Designing a minibinder for a homeodomain phBC6A51-type domain-containing protein

Target sequence: MGKEKTTKTTLKKEQFLEALEKSMGIVSQATKKVGIDRTTPYRWAREDKEFKQKVEEIQNVVLDFAETKLYNLVDSGNPSATIFLLKTKGKHRGYVERQEIVGADGKDIDINIEVIHTNKD

Starting binder: SPNPLPIDFVIRLIGPKGEPEPEVEEPDPNFKDIYLLLQLARQALIEEGVDDVEKQVEIVRLAGEVMKSEVRKQGYNSINITLEYVKD

Backbone model:
């Protein structure tokens, strides 16, 4: 009885970890794919140190891919990527001025950003 | 020990047809790079402990700016990014 429940939960954790990797570390997309509550992986990470470690490993791999992508964009002369790099990783070097993006911004794309805190109660 | 999942993103793309943003079950391969750059923004927010909403928006906007050409190439007009703090 308890063995079956433990096995089912272990399968769901493995499915989530696979989905998390495919979702580039985006939890909400991974939980939707697996069919679990969006908050469940946070509970698992608090309760299960092996699961927490596997999540960290996935996040580190995702960050390695992301850095490679960013550096490739910078190397190819993408001005927005250069500003992003300086504003995030180069802040300790005193660079603070945002460059105006010319040519790359030839057509307007609206970027709308909302910050929310998830309330469960 | 640090929570490895304190911040999540919900991303919506708004097309020129005026249709509601499509519900996406998996990341669109053409937008994989926007998700990757958002992970760098997330890491920066965590490492610096940014709790100022205006600074949080600024960092996320920089990631969105990097991806404008790809979003435009795919025919979308807008990127809507929800930065969501998940209750621990």
């Amino acid at each position: 009885m308890g063995k079956e429940k433990t096995t089912k939960t272990t399968l769901k954790k493995e499915q989530f970890l696979e989905a998390l990797e495919k979702s580039m570390g985006i939890v909400s997309q991974a939980t939707k794919k697996v069919g679990i509550d969006r908050t469940t992986p946070y509970r698992w990470a608090r309760e299960d140190k092996e699961f927490k470690q596997k999540v960290e490993e996935i996040q580190n791999v995702v960050l390695d891919f992301a850095e490679t992508k960013l550096y490739n964009l910078v190397d190819s002369g993408n001005p927005s990527a250069t500003i992003f790099l300086l504003k995030t990783k180069g802040k300790h070097r005193g660079y603070v001025e945002r460059q105006e993006i010319v040519g790359a911004d030839g057509k307007d794309i609206d970027i709308n950003i909302e910050v929310i805190h998830t309330n469960k109660d | 020990s640090p929570n490895p999942l304190p911040i999540d993103f919900v991303i919506r793309l708004i097309g020129p047809k005026g249709e509601p943003e499509p519900e996406v079950e998996e990341p669109d391969p053409n937008f994989k790079d926007i998700y990757l750059l958002l992970q760098l923004a997330r890491q920066a927010l965590i490492e610096e402990g940014v709790d100022d909403v205006e600074k949080q928006v600024e960092i996320v906007r920089l990631a969105g700016e990097v991806m404008k050409s790809e979003v435009r190439k795919q025919g979308y007009n807008s990127i809507n990014i929800t930065l969501e703090y998940v209750k621990d």

All structures and effects on binding described here come from computation, and none has been measured experimentally.

1. Ser1Asp, at the N-terminus of the starting binder, our initial baseline, is expected to make little difference. Serine has no stable target partner, while aspartate forms a salt bridge with the target's Lys52. An ion pair on an exposed, mobile tail probably adds little, and the baseline stands.

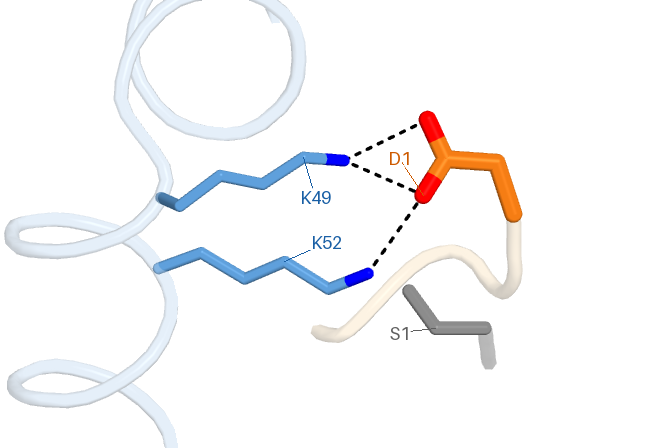
Ser1Asp with target Lys49 and Lys52, showing the old side chain in gray, the new one in orange and target residues in blue. These views use one predicted model apiece and draw its polar contacts as dashes; the text goes by what most predictions agree on, which may be fewer bonds.

2. Ala41Lys, in the binder's first helix, is expected to hurt binding. Alanine rests against the target's Phe84. Lysine keeps that contact, reaches target Thr88 and hydrogen-bonds to the backbone of target Lys87, but binder Phe9 loses its contacts with target Ile26 and Ser28. A long, charged side chain may fit poorly beside the target's aromatic ring, despite its extra reach. Alanine stays.

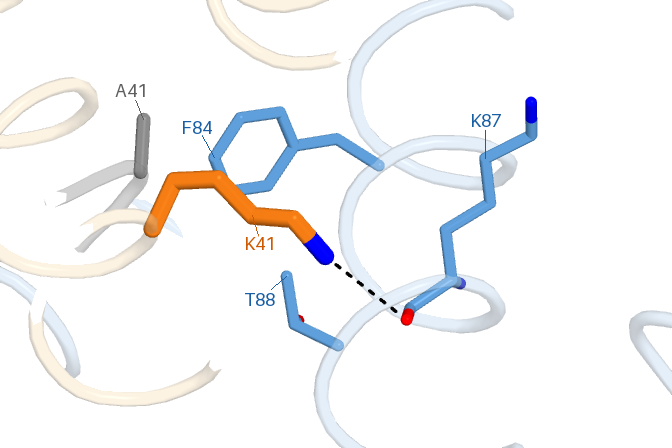
Ala41Lys beside target Phe84, Lys87 and Thr88.

3. The next candidate carries Ile81Tyr in the binder's second strand and is expected to hurt binding severely. Ile81 pairs through its backbone with target Asn112 and Glu114, joining the two chains in a β-sheet. With tyrosine, the complex cannot be modelled reliably, so there are no new contacts to compare. The larger polar ring may disrupt the packing that supports this sheet. The substitution is discarded.

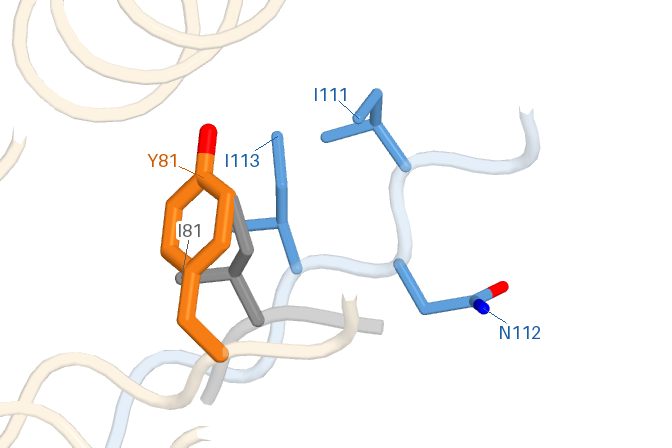
Ile81Tyr with target Ile111, Asn112 and Ile113.

4. Further along that strand, Leu83Arg is also expected to hurt. Both residues form backbone hydrogen bonds with target Glu114 and Ile116, but only leucine touches target Val115. Binder Val53 loses contact with that valine too. The likely lesson is that strand pairing needs hydrophobic support, which a charged arginine supplies poorly. Leucine is retained.

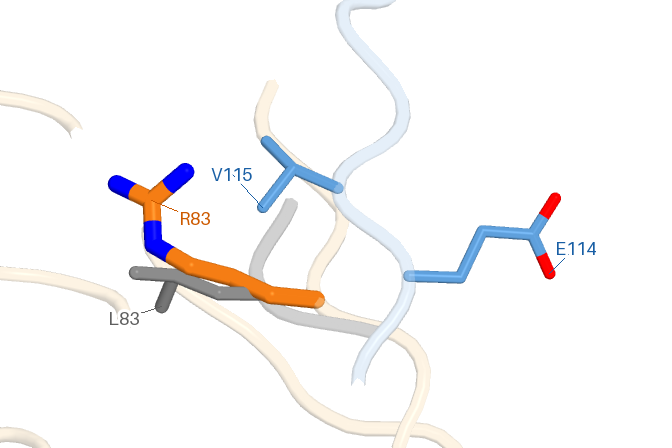
Leu83Arg near target Glu114 and Val115.

5. In the binder's first strand, Phe9Val is expected to hurt binding. Phenylalanine lies against target Ile26, and its backbone hydrogen-bonds to target Ser28. Valine only grazes these residues. Although valine generally suits strands, it may lack the broad surface needed to seat this one. The baseline keeps phenylalanine.

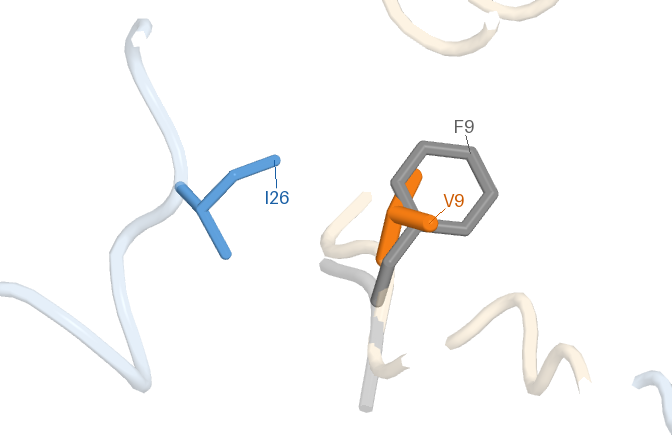
Phe9Val next to target Ile26.

6. Gln43Phe, in the first helix, leaves predicted binding about the same. Glutamine touches target Leu63, and the aromatic ring extends this contact to target Gln59 and Val62. Meanwhile, binder Phe9 loses its hold on target Ile26 and Ser28. The gains and losses may cancel, and the candidate is not adopted.

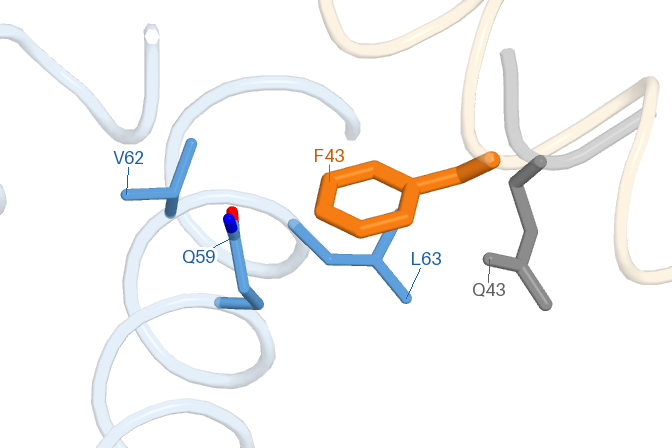
Gln43Phe with target Gln59, Val62 and Leu63.

7. Little change is expected from Leu36Val in the same helix. Leucine and valine both sit against the target's Met24, Phe65 and Ala66. This hydrophobic patch apparently accepts a shorter aliphatic side chain, but with no advantage to valine, the baseline remains.

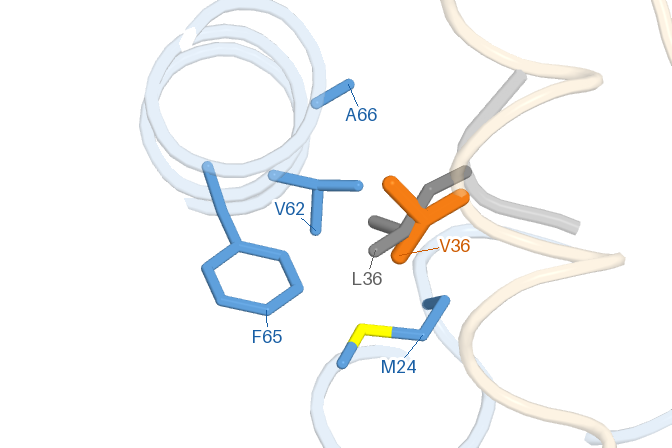
Leu36Val among target Met24, Val62, Phe65 and Ala66.

8. Leu62Val makes the same exchange in the binder's second helix and is expected to be roughly neutral. Valine preserves leucine's contacts with target Phe84 and Lys87 and adds one with target Ile83. Either residue seems to cover this largely nonpolar surface adequately, so Leu62 stays.

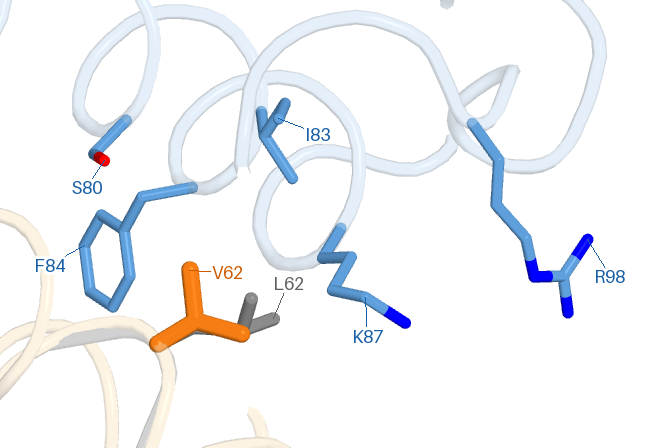
Leu62Val with target Ile83, Phe84 and Lys87.

9. With Arg61Phe, also in the second helix, no appreciable effect is expected. Arginine hydrogen-bonds to the backbone of target Ile111 and leans on target Ile113. Phenylalanine gives up these interactions and lies against Ile111 instead. Hydrophobic contact may compensate for the lost hydrogen bond. The baseline is unchanged.

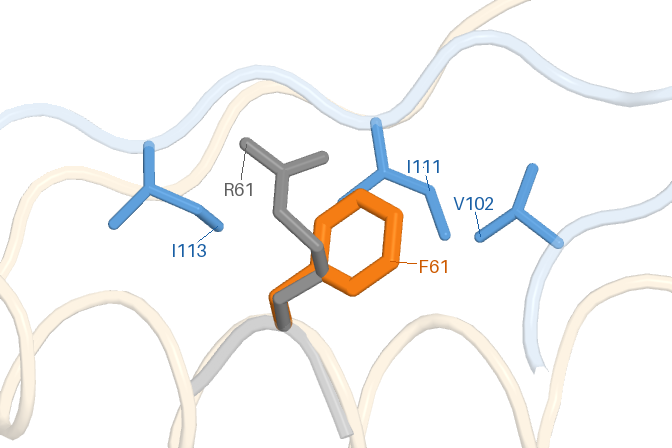
Arg61Phe near target Val102, Ile111 and Ile113.

10. Back in the first helix, Gln39Ile is expected neither to help nor to hurt noticeably. Glutamine hydrogen-bonds to the backbone of target Met24 and Gly25 and touches target Val62. Isoleucine has no polar group for those bonds, and settles against target Val62 and Leu63. Lying between an exposed loop backbone and a nonpolar helix face, this position seems able to use either chemistry. Glutamine is kept.

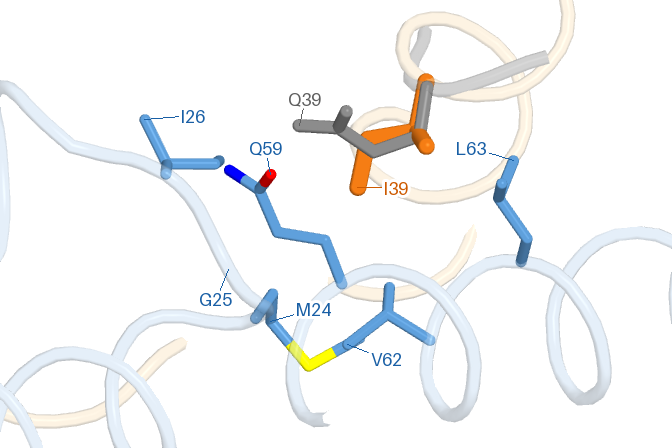
Gln39Ile with target Met24, Gly25, Val62 and Leu63.

11. Val66Tyr, in the second helix, is expected to hurt. Valine nestles against target Ser80, Ala81 and Phe84. Tyrosine keeps the serine and alanine contacts but exchanges Phe84 for target Leu73, while binder Phe9 again loses its target contacts. The site probably suits a compact side chain better than a long aromatic one, and the candidate is dropped.

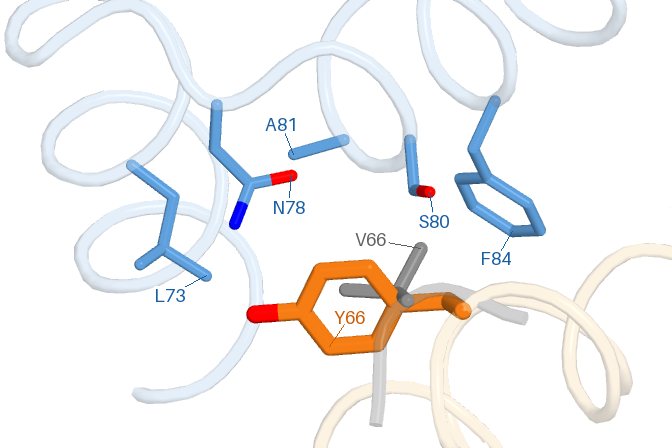
Val66Tyr among target Leu73, Ser80, Ala81 and Phe84.

12. Predicted binding is essentially unchanged by Val60Ile in the second helix. Both β-branched residues touch target Ile113, and the added carbon finds no new partner. Elsewhere, binder Arg72 switches its salt bridge from target Asp105 to Asp108. Valine remains in the baseline.

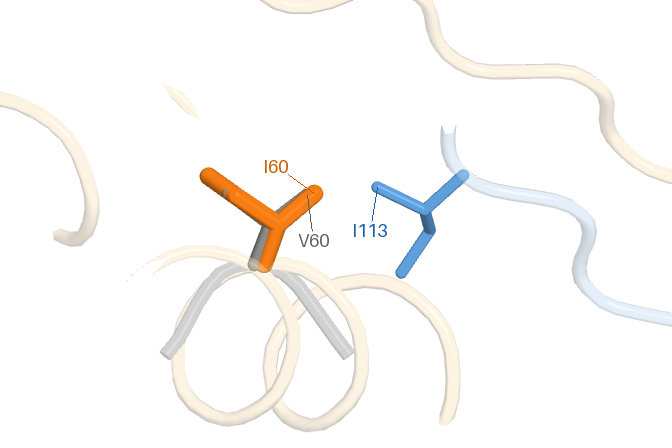
Val60Ile against target Ile113.

13. Lys68Arg, later in that helix, is expected to help. Lysine hydrogen-bonds to the backbone of target Ile109 and lies along target Ile109 and Ile111. Arginine retains all of this, and also touches target Gly106 and hydrogen-bonds to its backbone. The charge is the same, but the broad guanidinium group can donate hydrogen bonds over a wider span, plausibly securing the loop that leads into the target's strand. Other contacts shift too, including the loss of binder Arg72's salt bridge with target Asp105. This candidate becomes the baseline.

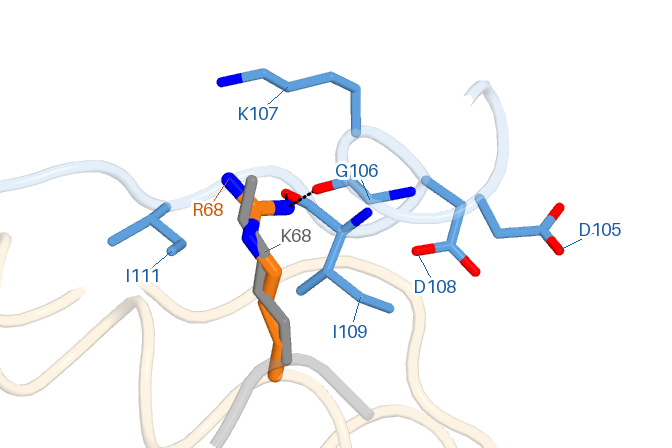
Lys68Arg with target Gly106, Ile109, Ile111 and neighboring loop residues.

14. Added to the Arg68 baseline, Pro22Val is expected to help binding. The position lies in the loop before the binder's first helix, and neither residue makes lasting contact with the target. Nearby, the backbone of binder Val24 gains a hydrogen bond to target Gln29, and binder Glu25 meets target Lys32. Some contacts disappear, including that of binder Phe9 with target Ile26. Removing proline's backbone constraint may let the loop settle more favorably, although this indirect explanation is uncertain. The baseline now carries both Val22 and Arg68.

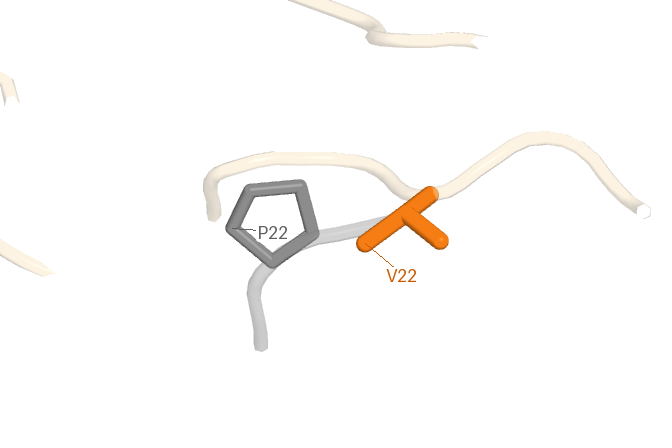
Pro22Val, with the old binder overlaid on the new pose and no target residue close enough to be drawn.

15. Phe9Met revisits the first strand and is expected to hurt binding greatly. In this baseline, Phe9 contributes a backbone hydrogen bond to target Ser28. Methionine makes no persistent target contact, and the binder's Pro2, Pro4 and Asp8 lose interactions as well. Since valine is also unfavorable here, hydrophobicity alone seems insufficient. The rigid ring may organize this part of the binder, even when it does not touch target Ile26. Phenylalanine stays.

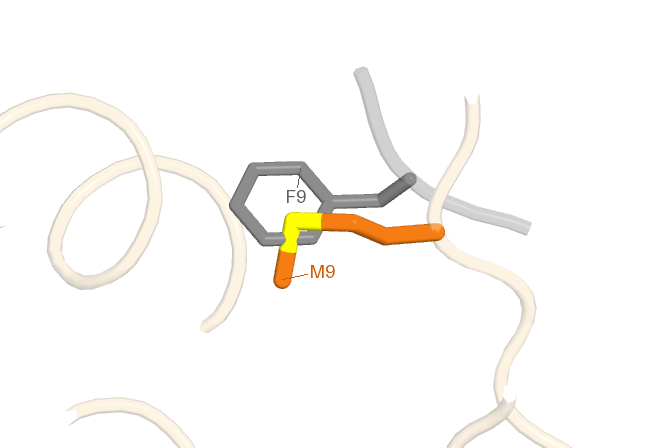
Phe9Met, with no target residue near enough to be shown.

16. Toward the end of the second helix, Arg72Asn is expected to hurt. Arginine now forms a salt bridge with target Asp108 and rests on target Ile109. The shorter, neutral asparagine touches target Lys107 and Ile109 but cannot form the ion pair. A long, positive side chain probably suits this aspartate-rich loop, even though its partner varies between models. Arg72 is retained.

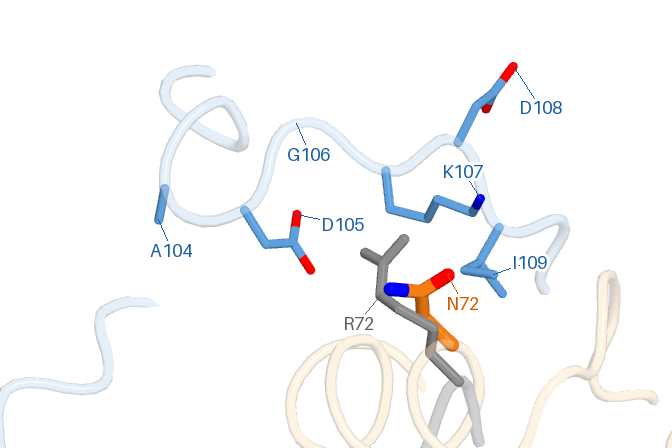
Arg72Asn beside the target loop from Ala104 to Ile109, including Asp105 and Asp108.

17. Asn80Glu, in the second strand, is expected to hurt binding. Asparagine touches and hydrogen-bonds to target Asn112, whereas glutamate makes only marginal contact with it. Binder Ile81 also loses contact with target Ile113. A short, neutral amide seems the better partner across the sheet, perhaps also because the target strand already carries acidic residues. The baseline stands.

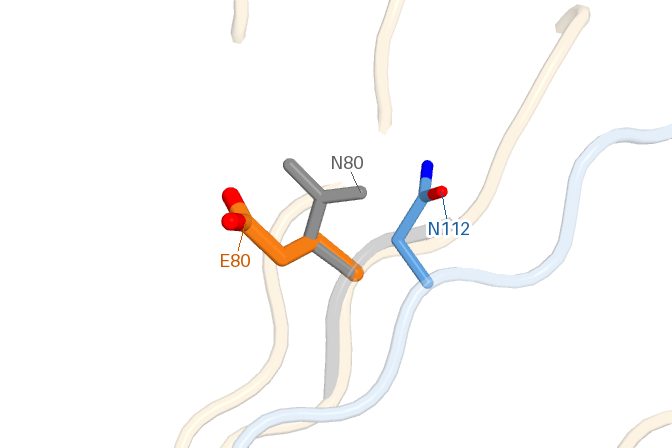
Asn80Glu opposite target Asn112.

The best design combines Lys68Arg and Pro22Val. Its interface is modelled with confidence, and it is predicted to bind far better than the starting binder.

Final binder: SPNPLPIDFVIRLIGPKGEPEVEVEEPDPNFKDIYLLLQLARQALIEEGVDDVEKQVEIVRLAGEVMRSEVRKQGYNSINITLEYVKD

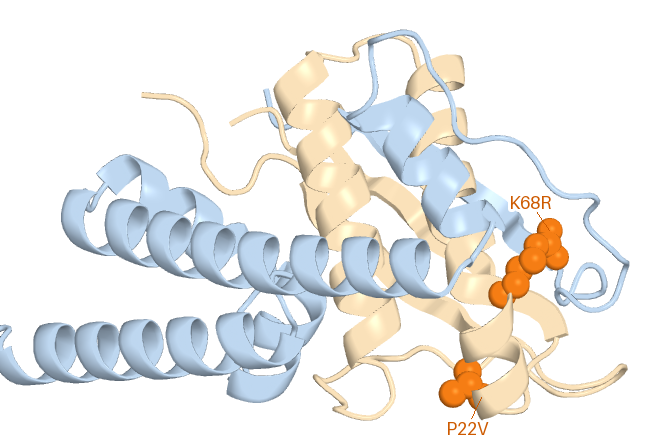
The final complex, with the target in pale blue, the binder in pale orange and the side chains that differ from the start as orange spheres.

The predictions favor a binder that pairs its second strand with the target from Asp110 to Thr118. On the binder, that strand does best with aliphatic Ile81 and Leu83 facing target Ile113 and Val115, and with neutral Asn80 opposite target Asn112. The preceding target loop favors arginines at binder positions 68 and 72, for backbone hydrogen bonds and a salt bridge respectively.

Around target Phe84, the models favor small or compact nonpolar residues, namely the binder's Ala41 and Val66. Binder positions 36, 60 and 62 tolerate conservative aliphatic exchanges, while 39, 43 and 61 accept hydrophobic replacements without a predicted gain. Near target Ser28, phenylalanine is preferred at binder position 9, and in the binder's loop, valine is preferred to proline at 22.

The predictions argue against tyrosine at binder positions 66 and 81, the charged replacements tried at 41, 80 and 83, and removing either the ring at 9 or the charge at 72. They also show that an extra contact need not help, so each substitution should be judged by its effect on the whole interface.